The chemical problem at this site was how to hold a loop that offers few side chains to grip. The target, a growth inhibitor from Halobacteria, presented a glycine-rich stretch with exposed backbone, a leucine and a proline beside it, and mostly acidic residues on either flank. A binder had to accommodate those charges while replacing the hydrogen bonds that the loop would otherwise make with water. All structures and outcomes here are predictions from a structural model, plausible but never verified by measurement.

Target sequence: MTDRAYSRGAVIKGPDLFGPHAHRPYVCLSTDSPPFRDEEAVYAAVTTTRRSEAIPLADEEFTSGGLPRESYVNPWVLTTIKHADIADTEGHLSDETVETVARAAGSHLGVFD

Starting binder, an 83-residue helical miniprotein: QHFNYSPTPGTTPKELLRALRNFLRILRVAKREGDDAAAAAAAAVLEEILQALKDHHQRGTLSADQFESYQDYYKAYLRVINN

The two are predicted to dock like this:
């Protein structure tokens, strides 16, 4: 079994498409099934601003790594990020936390499970 | 019981930042749980990592983004140990 460099639950440094920074964190939500998975995946944006419906990324949510400041994932802020544009990996979330984020994202897209 | 990690002069900035992220989380959890021995051990490792990153900066081997991360983590570390 080959480990994927940016597996589901990876927290990565991607391009800041929404603000003034060169990079910002994102959470990989994609399973292995989408086409072109070796080149890109779908991510949810992470922010330090608390908003309604945002999911906190407490230290206990990480199986490895972490973030320096209190952080939240916005499951309604979804984007494709190419692996070539990823600057670094910040950490990895537990499967349970990733599932919570993915279900919230699906709900915001009108998919109820 | 104690962490078995020590950076060398050859440890890259990416490797140091990865370790930094892990050990800061470990320190925060240890402090929250009142595990003084684990907290002291994690803090000692963090001091070595932060010094190694500072050395990289002085040699010009950190990118601007890596230096920003170092500063963010150093500040976060100080908040934890001065609490």
């Amino acid at each position: 079994m080959t480990d994927r460099a940016y597996s589901r639950g990876a927290v990565i440094k991607g391009p800041d498409l929404f603000g003034p920074h060169a990079h910002r964190p994102y959470v990989c939500l994609s399973t292995d099934s989408p086409p072109f998975r070796d080149e890109e995946a779908v991510y949810a944006a992470v922010t330090t601003t608390r908003r309604s419906e945002a999911i906190p990324l407490a230290d206990e949510e990480f199986t490895s790594g972490g973030l320096p400041r209190e952080s939240y994932v916005n499951p309604w802020v979804l984007t494709t990020i190419k692996h070539a544009d990823i600057a670094d990996t910040e950490g990895h979330l537990s499967d349970e936390t990733v599932e919570t984020v993915a279900r919230a994202a699906g709900s915001h897209l009108g998919v109820f499970d | 019981q104690h962490f078995n990690y020590s950076p060398t002069p050859g440890t890259t900035p990416k490797e140091l930042l990865r370790a930094l992220r892990n050990f800061l989380r470990i320190l925060r959890v240890a402090k929250r749980e009142g595990d003084d021995a684990a907290a002291a051990a994690a803090a000692a490792v963090l001091e070595e990592i932060l010094q190694a990153l500072k050395d990289h900066h002085q040699r010009g081997t950190l990118s601007a983004d890596q230096f920003e991360s170092y500063q963010d983590y150093y500040k976060a570390y100080l908040r934890v140990i001065n609490n």

The binder's first helix faced the target's acids and loop backbone with Arg21, Asn22, Arg25, Arg28 and Arg32. Its third helix met target Lys13 and the loop from Gly66 to Arg69. Each candidate was compared with the parent sequence, meaning the best design up to that point.

With K14A and A76Q, the first candidate was predicted to grip the target far worse. Binder Lys14 had only grazed target Ala87 and Asp88, and Ala76 had grazed target Pro68, yet the pair of substitutions left no reliable pose. Glutamine may have crowded the proline, but the two effects could not be separated.

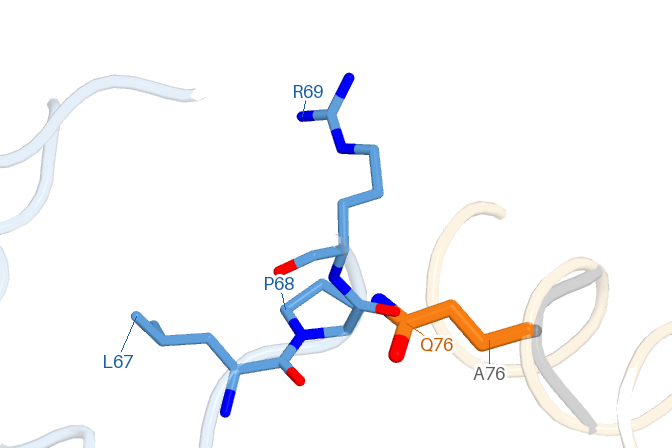
A76Q overlaid on the parent pose near target Leu67, Pro68 and Arg69, with the old side chain gray, the new one orange and target residues blue. Only one of the repeated predictions is pictured each time, with dashes for its possible hydrogen bonds; only those that persist from model to model count as bonds in the text.

The binder was next altered by R21I, and its predicted grip loosened greatly. Arg21, on the first helix, had formed salt bridges with target Asp88 and Glu90, hydrogen-bonded to the Thr89 backbone and lain against Gly65. Isoleucine has neither the charge nor a side-chain hydrogen-bond donor, which probably explains why no convincing complex emerged.

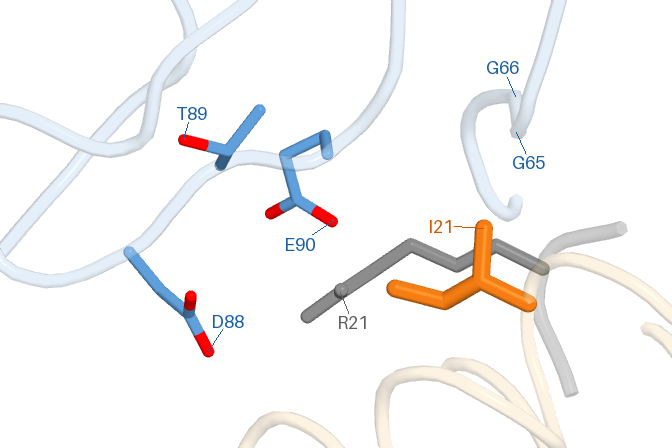
R21I with target Gly65, Asp88, Thr89 and Glu90.

R21E together with D65A was expected to lower affinity sharply. Glutamate put a negative charge where the arginine had met target Asp88 and Glu90, while alanine removed the salt bridge from binder Asp65 to target Lys13. The model could not place this candidate with confidence. Repulsion at position 21 was a plausible cause, though neither substitution was tested alone.

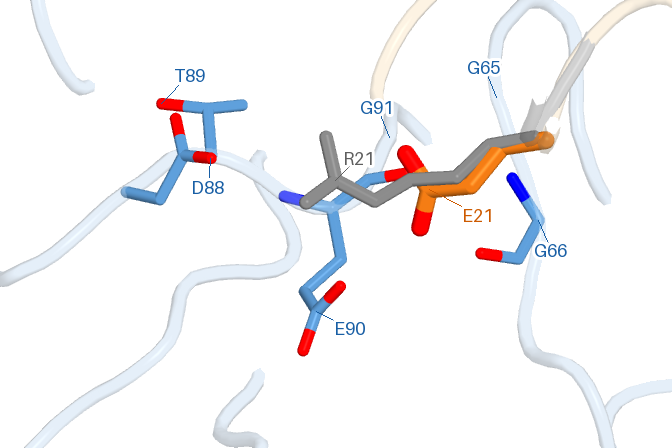
R21E overlaid on the parent pose near target Asp88, Thr89 and Glu90.

Under R18Q, predicted binding was better. Neither arginine nor glutamine at this first-helix position made a lasting contact with the target, so the contacts did not explain the gain. The candidate became the parent sequence.

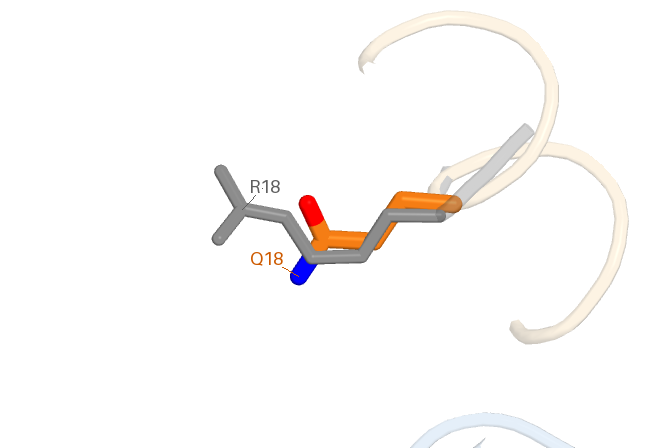
R18Q, with no target residue close enough to be drawn.

In the presence of A76Y, modelled binding appeared greatly diminished. In the current parent sequence, Ala76 on the third helix rested against target Pro68, and with tyrosine there the pose became uncertain. Aromatic rings often stack well on proline, but this spot seemed to have room for only a small side chain.

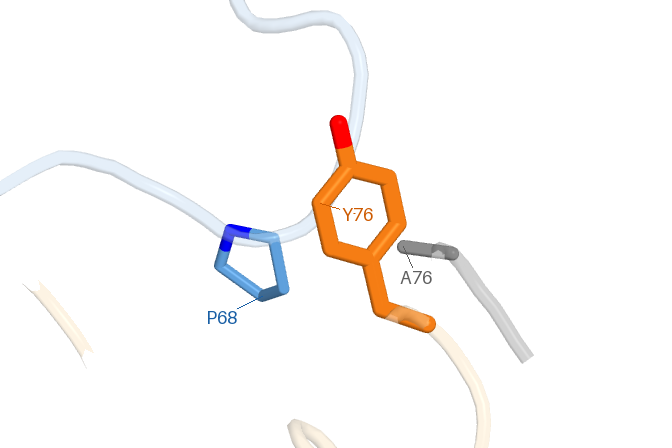
A76Y with target Pro68.

With L24E, the binder was predicted to hold the target far less well. Leu24, on the first helix, had only brushed target Pro68, and the glutamate candidate had no dependable pose. So light a contact hardly accounted for the loss. The leucine may have supported the binder's own helix packing, where a charge would be costly.

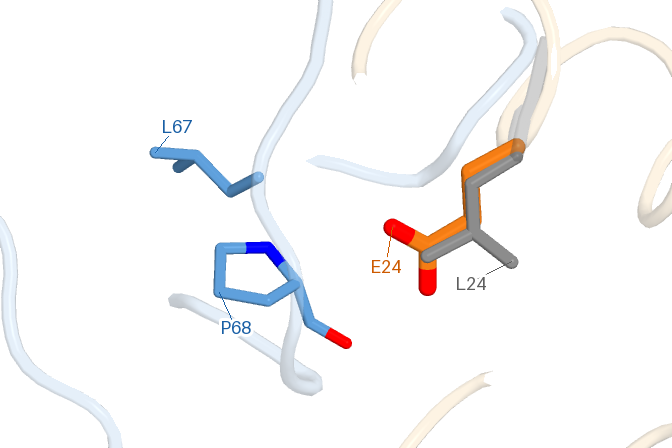
L24E overlaid on the parent pose near target Leu67 and Pro68.

Another candidate carried S69Y, which weakened the computed grip considerably. Binder Ser69, on the third helix, had hydrogen-bonded to target Lys13. Tyrosine instead lay against target Glu90 and hydrogen-bonded to it, and the salt bridge between binder Asp65 and target Lys13 also disappeared. The larger residue apparently disturbed the arrangement around the lysine more than its new contacts could repay.

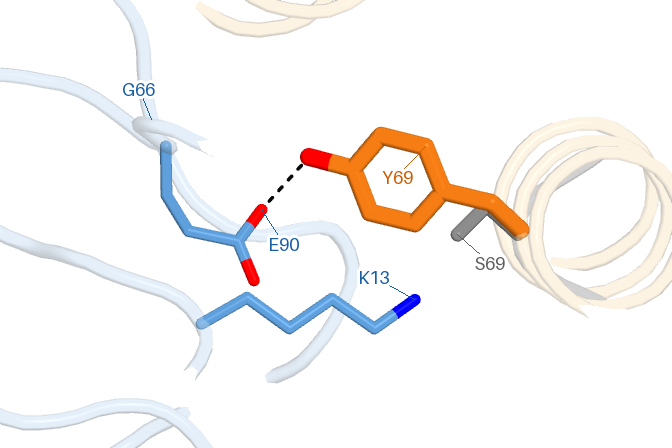
S69Y with target Lys13, Gly66 and Glu90.

Y73F was expected to lower affinity. Tyr73, on the third helix, had packed against target Leu67 and Pro68 and hydrogen-bonded to the Gly66 backbone. Phenylalanine still touched these residues but lacked the hydroxyl for that bond, and binder Arg28 also lost its hydrogen bond to the Pro68 backbone. Ring packing alone seemed insufficient on this loop.

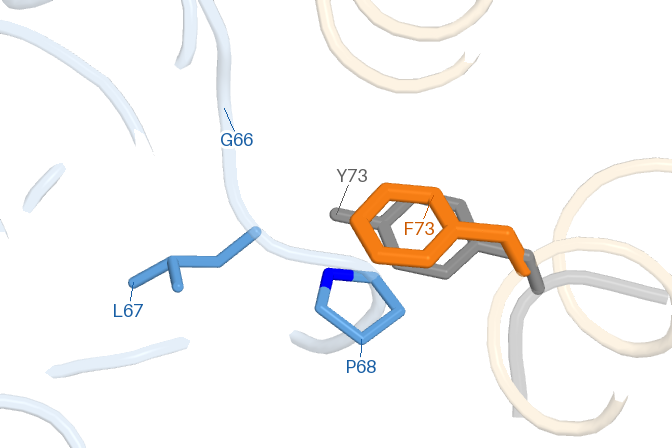
Y73F with target Gly66, Leu67 and Pro68.

Under R28F and D72N, predicted binding was far worse. Binder Arg28 had formed a salt bridge with target Asp59 and hydrogen bonds to the backbone of Leu67 and Pro68, while binder Asp72 had rested on that proline. No trustworthy pose remained. Phenylalanine could supply none of the arginine's polar contacts, making it the likelier culprit, but the asparagine may have contributed.

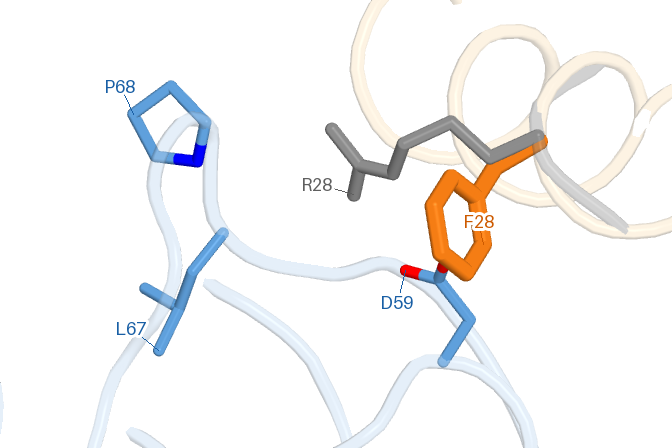
R28F overlaid on the parent pose near target Asp59, Leu67 and Pro68.

In the presence of A38K and D65L, modelled binding appeared enhanced. Position 38, on the binder's second helix, had no persistent target contact before or after. At binder position 65, a salt bridge to target Lys13 gave way to leucine packing against Lys13 and Ala87. An exposed salt bridge often earns little because both partners are already well hydrated, so covering the lysine's hydrocarbon stem may have been a good trade. Neither substitution could be credited alone, and both passed into the parent sequence.

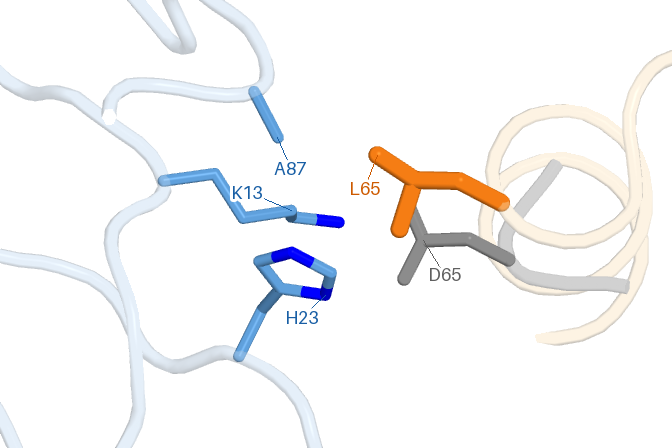
D65L with target Lys13, His23 and Ala87.

With N22K, the predicted hold on the target was much poorer. Asn22, on the first helix, had hydrogen-bonded to the backbone of target Gly65. Lysine found no stable partner, and binder Arg25 lost its packing against target Ser64. Despite the site's acidity, a short amide apparently suited this position better than a long cation.

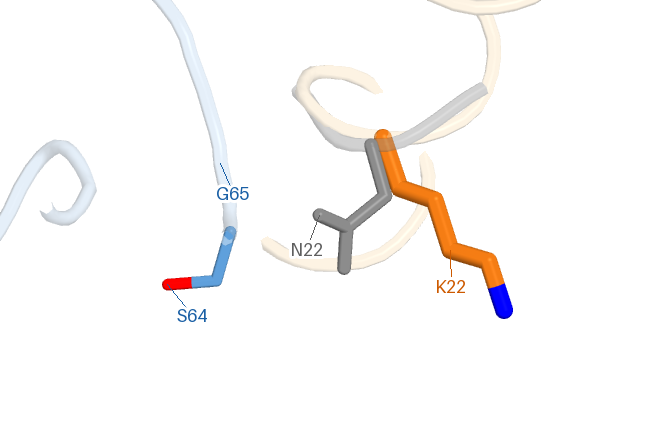
N22K with target Ser64 and Gly65.

The binder was then altered by Y73I, and its modelled grip slackened severely. Isoleucine only skimmed target Pro68, giving up tyrosine's packing on Leu67 and its hydrogen bond to Gly66. Binder Arg21 also sat close to the like-charged target Lys13. A shorter, branched side chain presumably could not reach across the loop as the ring had.

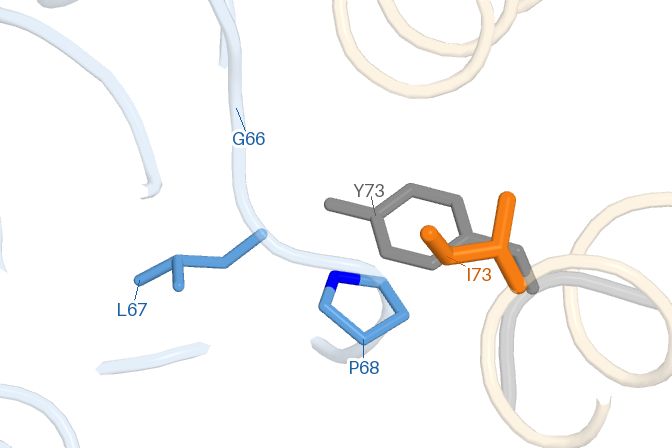
Y73I with target Gly66, Leu67 and Pro68.

D72P was expected to reduce affinity drastically. Binder Asp72 had lain against target Pro68, and the proline candidate could not be placed reliably. Proline lacks the backbone NH that a helix needs, so it may have distorted the third helix immediately beside Tyr73.

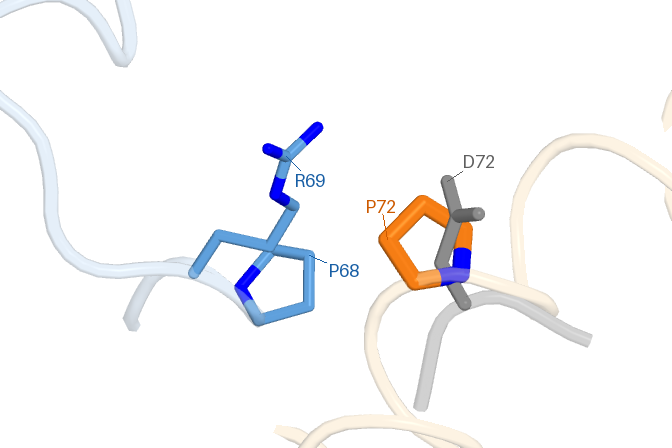
D72P overlaid on the parent pose near target Pro68 and Arg69.

Under Y73F, now made in the parent sequence carrying Lys38 and Leu65, predicted binding was far worse. This time phenylalanine packed only on target Pro68, losing the Leu67 contact as well as the Gly66 hydrogen bond. That suggested the hydroxyl also helped seat the ring, although it was unclear why the two backgrounds differed.

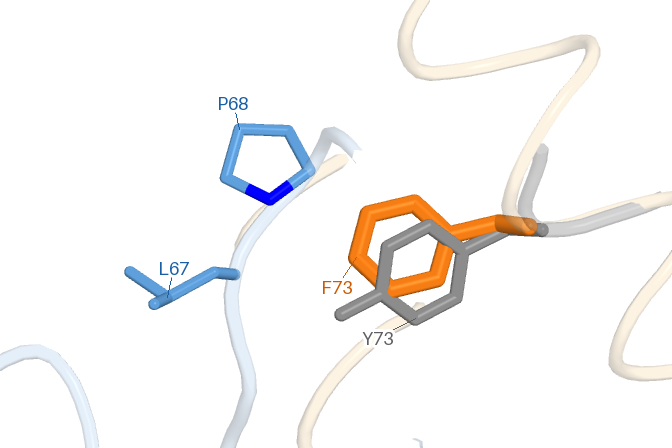
Y73F near target Leu67 and Pro68, with the parent binder overlaid on the new pose.

In the presence of N22E, computed binding appeared much reduced. The hydrogen bond from binder Asn22 to the target Gly65 backbone had no evident replacement, and the pose was no longer well defined. A carboxylate cannot donate to a backbone carbonyl. Taken with the lysine result, this pointed to a need for asparagine's length and neutral amide over either charge.

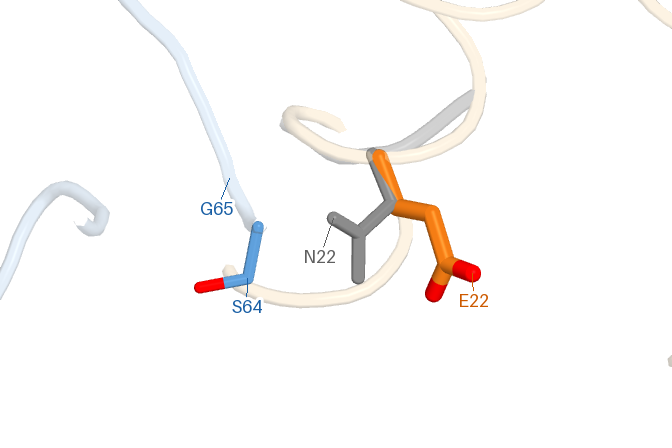
N22E overlaid on the parent pose near target Ser64 and Gly65.

With R21Q, the binder was predicted to grip far more weakly. Glutamine can donate hydrogen bonds, but it is shorter than arginine and cannot form the salt bridges to target Asp88 and Glu90. As with isoleucine, no credible pose was found, implying that this position needed charge and reach as well as polarity.

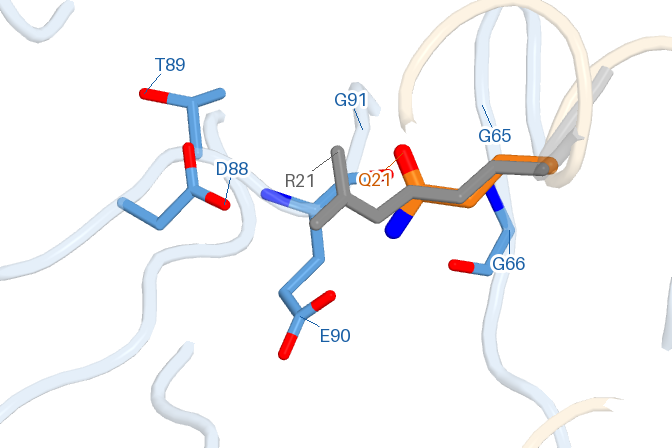
R21Q overlaid on the parent pose near target Asp88, Thr89 and Glu90.

The substitution V29I tightened the binder's predicted grip. Val29, on the first helix, had made only glancing contact with target Asp59 and Glu60, whereas isoleucine packed against both. The extra carbon probably filled a small gap beside the acids that binder Arg28 and Arg32 engaged. This candidate became the parent sequence.

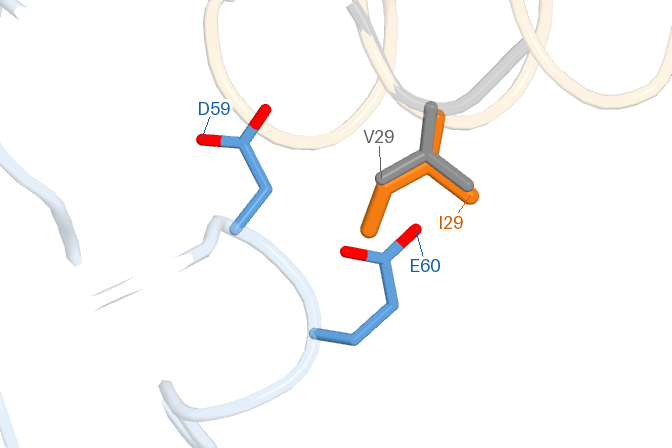
V29I with target Asp59 and Glu60.

Y73S was expected to cut affinity steeply. Serine kept a hydroxyl but had no ring to cover target Leu67 and Pro68 or to carry that hydroxyl out to Gly66, and the model settled on no clear pose. Alongside phenylalanine and isoleucine, it suggested that both parts of the tyrosine mattered.

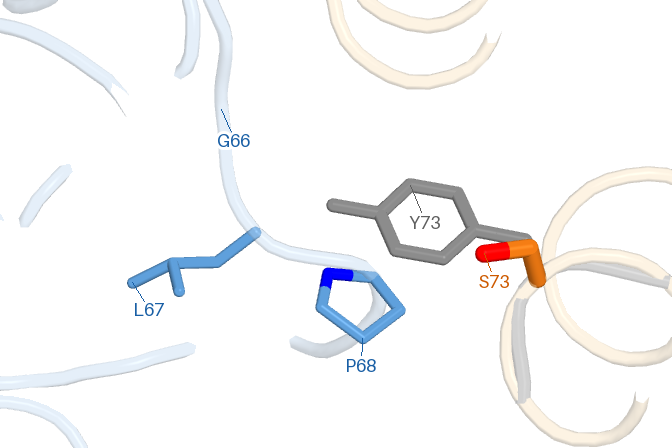
Y73S overlaid on the parent pose near target Gly66, Leu67 and Pro68.

The best design overall carried R18Q, V29I, A38K and D65L. It was predicted to bind far better than the starting binder, with a confidently modelled interface in which binder Leu65 also touched target His23.

Final sequence: QHFNYSPTPGTTPKELLQALRNFLRILRIAKREGDDAKAAAAAAVLEEILQALKDHHQRGTLSALQFESYQDYYKAYLRVINN

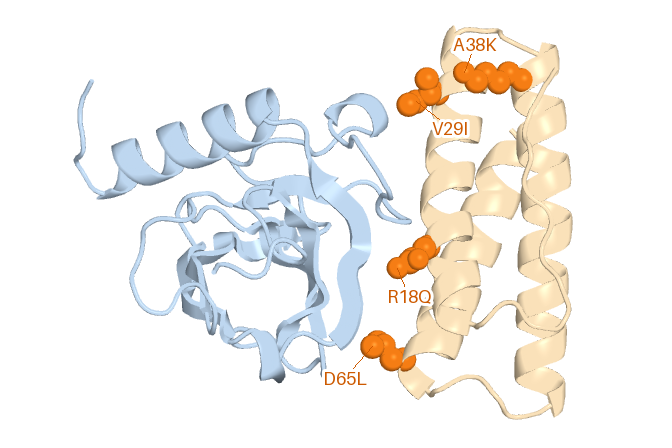
The whole final complex, with the target pale blue, the binder pale orange and the side chains that differ from the start as orange spheres.

For this target, the predictions favored arginines that engaged both acidic flanks and the nearby backbone. Binder Arg21, facing target Asp88, Thr89 and Glu90, had the clearest support. Arg28 and Arg32 met the target's Asp59 and Glu60 patch, and Arg25 lay along target Phe62 to Gly65. However, Arg28 was changed only in a pair, and Arg25 and Arg32 were never varied.

On the loop, the model preferred well-placed hydrogen-bond donors: binder Asn22 for target Gly65, and binder Tyr73 for target Gly66, with its ring over Leu67 and Pro68. Modest hydrophobic packing suited the edges, with isoleucine at binder position 29 and, less certainly, leucine at 65. The predictions argued against bulk at binder positions 69 and 76, a charge at 22, an acid at 24, proline within the third helix, and every tested replacement of Arg21 or Tyr73.